# Nanobody mutations against a DUF177 domain-containing protein

The target is a DUF177 domain-containing protein from Bacteroidota: MKGLREYVIPFIGLKNGLHHFNFEIGAPFFSHFPDSLIRECGLFVDLAFDKKERLFVLNFDISGTISTECDRCGQALDLPIHGNHTLYVKKGEQPEEEDEEEDITWIADGESELDTSEWIYEFIHLSIPVRKLHPDLADGTPGCNPDILARLGHNEDQPKDSDPRWDQLRTIIKDK

The starting nanobody, numbered sequentially rather than by an antibody scheme: EVQLVESGGGLVQAGGSLRLSCVASGITIDDRPMAWYRQPPGNERDWVATIGKTGDHYADSVKGRFTVSRDNAKNTLYLQMNSLEPEDTATYYCWDFDNPIWGQGTLVTVSS

Every structure and binding outcome here is computed; none has been measured.

## CDR3 and the target around His82 and Asp136

What does I101F do in the binder's CDR3? It is predicted to be advantageous, and gives a new running best. Ile101 only grazes the target's Asp136, Leu137 and Ala138, whereas Phe101 rests against Ala138, perhaps because the ring reaches further.

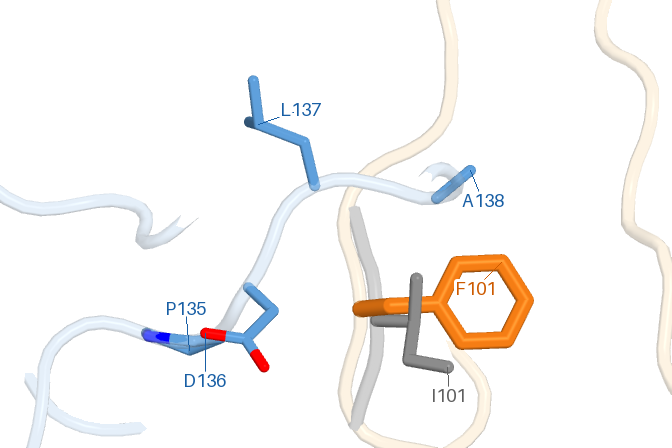
I101F beside target Pro135 to Ala138, with the old side chain gray, the new one orange and target residues blue. Each close-up shows one of several predicted models, with close polar atoms joined by dashes; the text goes by what most predictions agree on, which may be fewer bonds.

How does F97L+F101V fare, with two CDR3 rings made aliphatic? The pair is predicted to be highly damaging and is dropped. Phe97 lies against target Ser63, Pro80, Ile81 and His82, and Phe101 against Ala138, but the variant cannot be placed reliably. Neither mutation can be blamed separately.

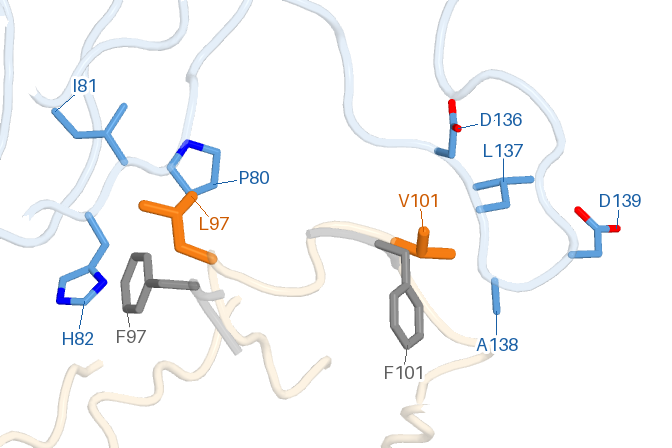
F97L+F101V laid onto the earlier pose, near target Pro80 to His82 and Asp136 to Asp139.

What about F97Q alone? This variant is predicted to bind far more weakly, again with no trustworthy pose, and is discarded. A flexible, polar amide is probably a poor substitute for a flat, hydrophobic ring against the target's Pro80 and His82.

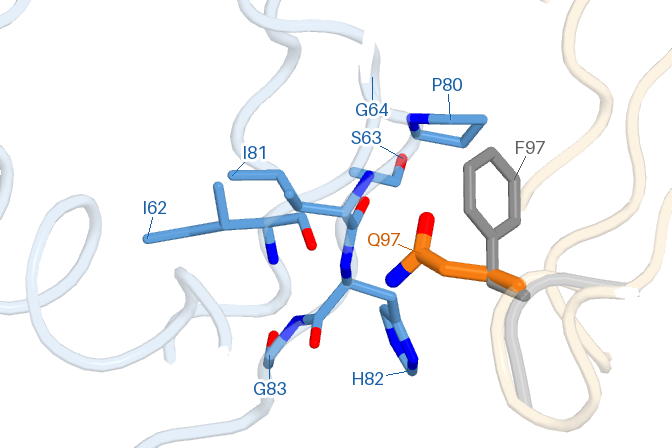
F97Q laid onto the earlier pose, near target Ser63, Gly64 and Pro80 to His82.

What happens when F101G removes a side chain altogether? It is predicted to be tolerated, leaving the running best unchanged. Gly101 merely brushes target Pro135 and Asp136, while the binder's Gln104 takes over the contact with Ala138. That may compensate for the missing ring.

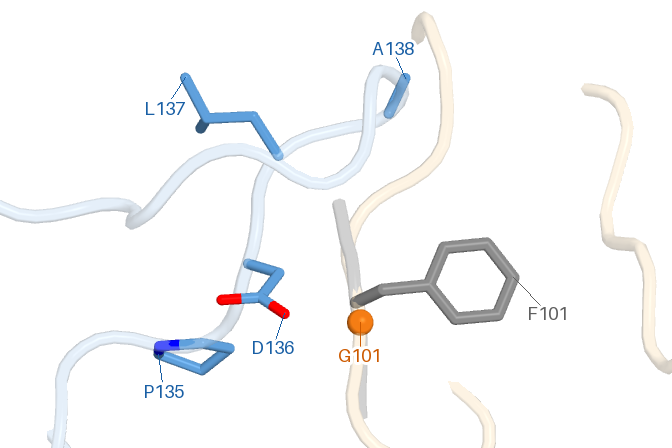
F101G beside target Pro135 to Ala138.

And P100T, next door? The mutation is predicted to be very harmful and is not kept. Pro100 hardly meets target Pro135 and Asp136, and Thr100 makes no lasting contact. In CDR2, binder Lys53 loses its backbone hydrogen bond to target Asp46 and its packing on Asp61. A change in loop shape is possible, but the local contacts do not explain the result.

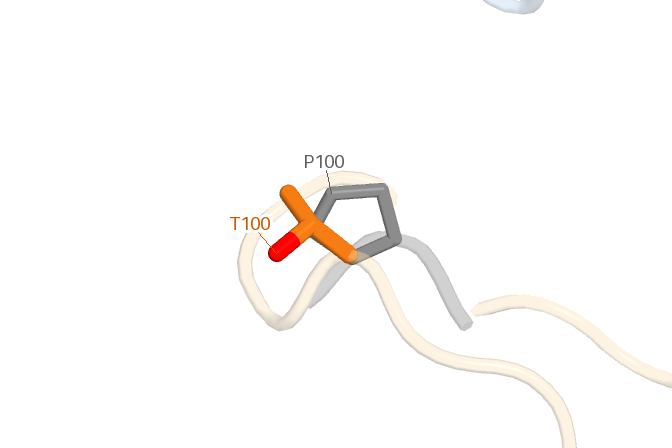
P100T, with no target residue close enough to draw.

## CDR1, CDR2 and CDR3 along the target's strands

What comes of I29V+H57L, in CDR1 and CDR2? The design is predicted to bind more tightly and becomes the running best. Position 29 has no consistent contact before or after. His57 meets only target Phe44, while Leu57 also reaches Glu24, Gly42 and Leu43, plausibly a better hydrophobic fit, though this round does not isolate it. In the binder's framework, Glu44 gains a hydrogen bond to target His134, and Trp47 moves from target Phe44 to Thr65 and Asp78. Binder Lys53 loses the same contacts as with P100T, so that loss is not decisive.

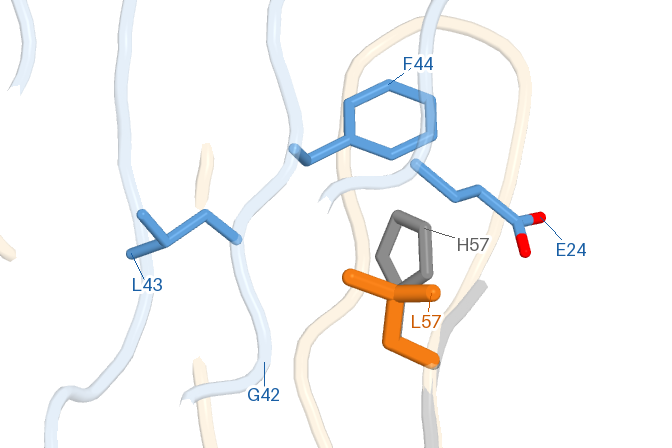
H57L near target Glu24, Gly42, Leu43 and Phe44, with the old binder laid onto the new pose.

Does D56G+F101L make a difference? The pair is predicted to be harmless but no gain, so the running best stands. Asp56 skims target Glu24 and Phe44, and Gly56 only Glu24. Leu101 packs against target Asp136, which Phe101 now scarcely reaches. Both positions seem peripheral.

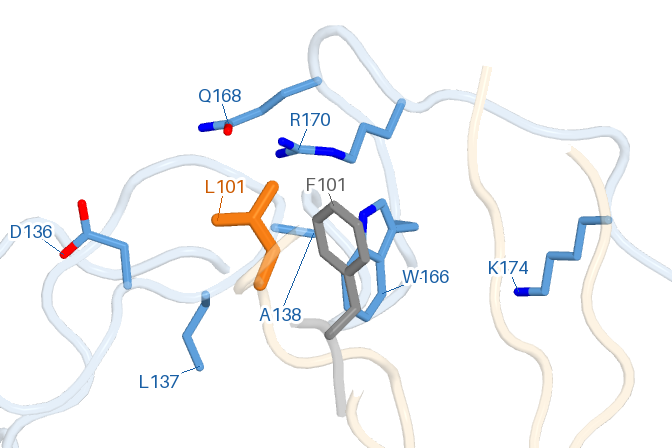
F101L with target residues including Asp136, Leu137 and Ala138.

Where does D98S in CDR3 lead? It is predicted to be helpful and is carried forward. Asp98 hydrogen-bonds to target His82, which Ser98 only just reaches. The pose shifts: binder Glu44 trades its hydrogen bond to target His134 for packing, and Leu57 leaves target Glu24 and Leu43. These losses do not explain the gain, although burying a carboxylate may cost more than its hydrogen bond repays.

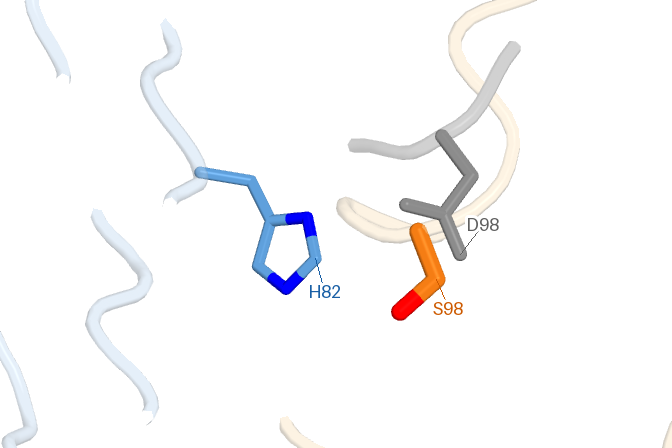
D98S beside target His82.

How about D31N+D56P, in CDR1 and CDR2? The prediction is far weaker binding, and both are dropped. Asp31 has no regular target contact and Asp56 only a glancing one with target Phe44, yet the variant has no dependable pose. Proline's constrained backbone might distort CDR2, but Asn31 cannot be cleared.

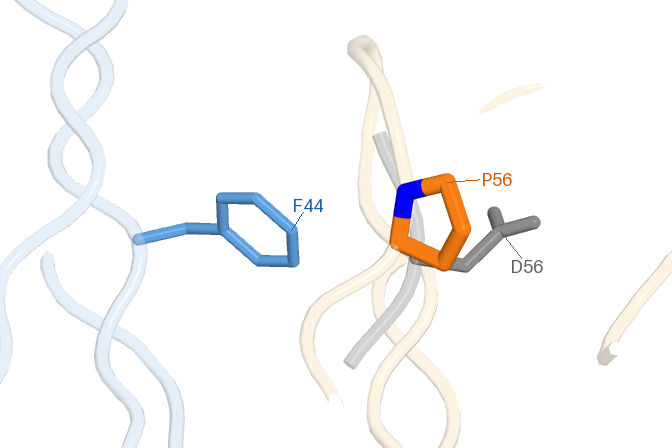
D56P beside target Phe44.

What follows from P33R, a long, charged side chain in CDR1? It is predicted to be severely damaging and is set aside. Pro33 simply rests on target Ser63. Arg33 keeps that contact, hydrogen-bonds to Ser63, packs on Phe44 and forms a salt bridge with target Asp46. The added contacts leave the outcome unexplained; perhaps CDR1 depends on proline's compact rigidity.

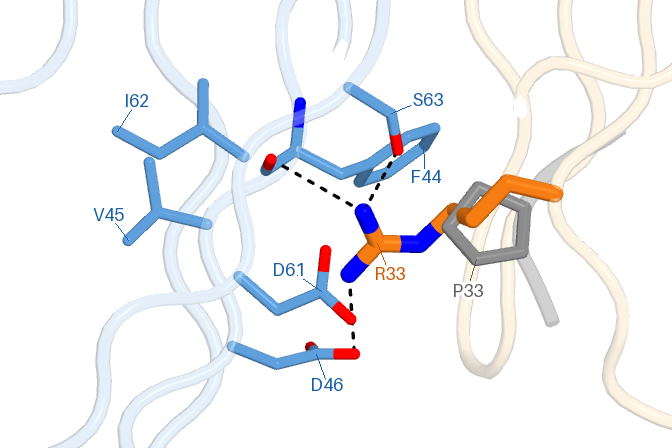
P33R among target residues including Phe44, Asp46 and Ser63.

What does one extra methyl group do, with G52A in CDR2? The mutation is predicted to be strongly harmful, so glycine stays. Ala52 presses on target Phe44, which Gly52 only grazes, but neighboring Lys53 loses its packing and salt bridge with target Asp46. The methyl may push the loop out of position.

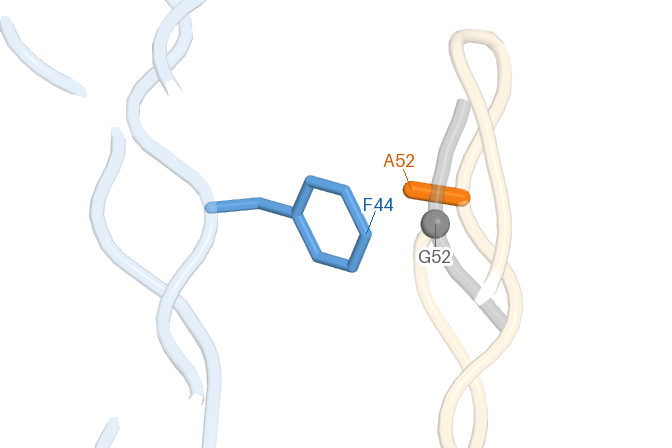
G52A beside target Phe44.

## CDR3 near His82 and CDR2 near Phe44

What is the effect of S98Q+P100E in CDR3? Together they are predicted to be advantageous, and they join the running best. The longer, uncharged Gln98 packs against target His82, which Ser98 hardly reaches, and binder Gln39 gains a hydrogen bond to the backbone of target Gly143. Neither Pro100 nor Glu100 holds a steady contact. The credit cannot be divided, but proline is evidently not essential at position 100.

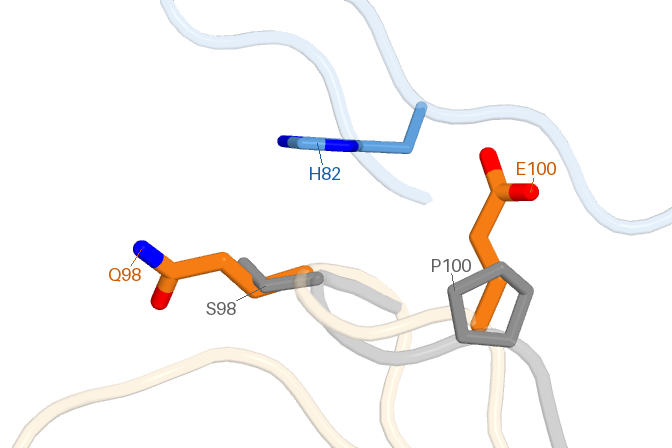
S98Q+P100E, with target His82.

How does the design respond to D56P+E100Q? It is predicted to bind much more weakly, and neither mutation is retained. Pro56 loses Asp56's faint contact with target Phe44, while position 100 still has no stable partner. The pose moves, and binder Lys53 stops packing on target Asp46. Proline at 56 now features in two large setbacks, which casts suspicion on it without isolating it.

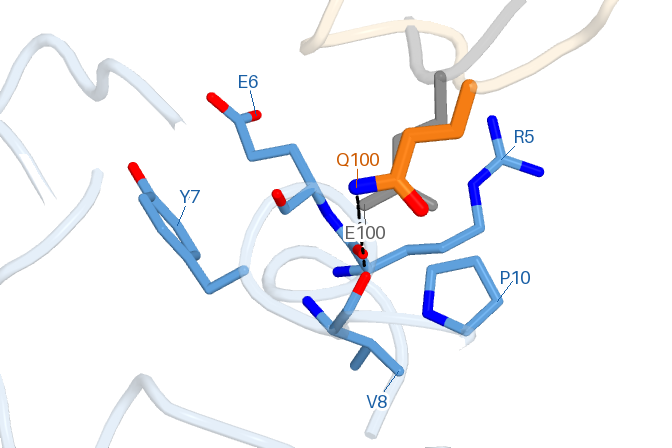
E100Q near target Arg5 to Val8 and Pro10, with the old binder laid onto the new pose.

What if Q98D+E100K rearranges the charges in CDR3? The pair is predicted to be damaging, and the running best holds. Asp98 packs on target His82 as Gln98 does and restores the hydrogen bond, while Lys100, like Glu100, finds no steady contact. Binder Gln39 loses its bond to target Gly143. The result is consistent with D98S, although the charge reversal at 100 may contribute.

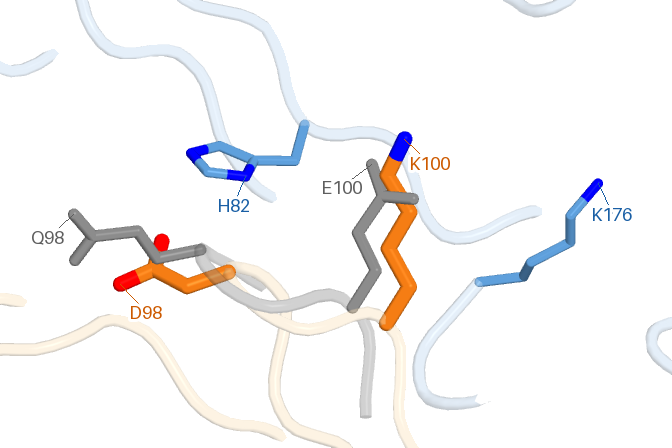
Q98D+E100K, with target His82 and Lys176.

And what does L57W do in CDR2? Much weaker binding is predicted, so leucine stays. Leu57 lies on target Gly42, Leu43 and Phe44. Trp57 spreads over Glu24, Ile25, Gly26, Gly42 and Phe44 and hydrogen-bonds to the Leu43 backbone, but binder Lys53 loses its packing on target Asp46. The bulky indole may gain its contacts by displacing CDR2.

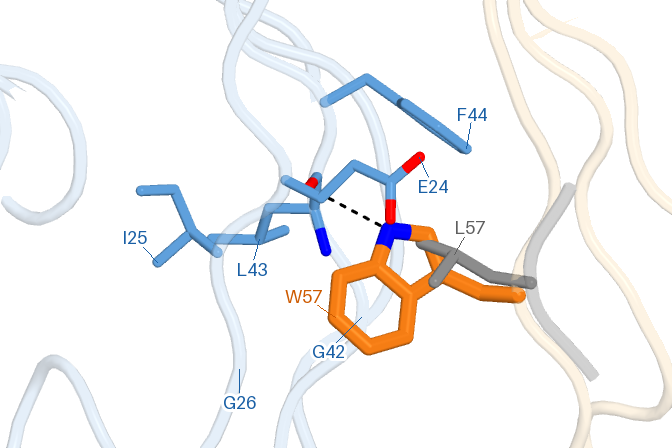
L57W beside target Glu24 to Gly26 and Gly42 to Phe44.

## What this target wants from a binder

The best design overall carries I29V+H57L+D98Q+P100E+I101F. Its modelled interface is confident, and it is predicted to bind far more tightly than the starting nanobody.

Its sequence: EVQLVESGGGLVQAGGSLRLSCVASGITVDDRPMAWYRQPPGNERDWVATIGKTGDLYADSVKGRFTVSRDNAKNTLYLQMNSLEPEDTATYYCWDFQNEFWGQGTLVTVSS

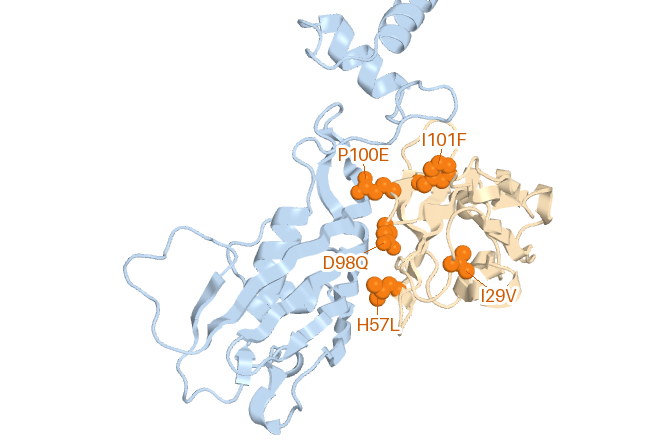
The final complex, target pale blue and binder pale orange, with side chains that differ from the start as orange spheres.

The predictions favor an aromatic patch over the target's strands. Binder Phe97 covers target Ser63, Gly64, Pro80 and His82, while framework Tyr37 and Trp102 and CDR3 Trp95 converge on Pro80. Of these, only Phe97 is varied, and neither replacement design holds a reliable pose. Beside it, uncharged glutamine or serine at 98 is preferred to aspartate.

Near target Phe44 and Asp46, the predictions favor compact binder residues: Pro33, Gly52 and a medium-sized hydrophobe, Leu57, with positively charged Lys53 forming the salt bridge to target Asp46. Binder position 101 is permissive, and position 100 is sensitive in ways its contacts do not explain.

What the predictions warn against is losing the ring at 97, adding bulk at 33, 52 or 57, threonine at 100 and, less certainly, proline at 56. On this target, extra contacts alone do not make a better design.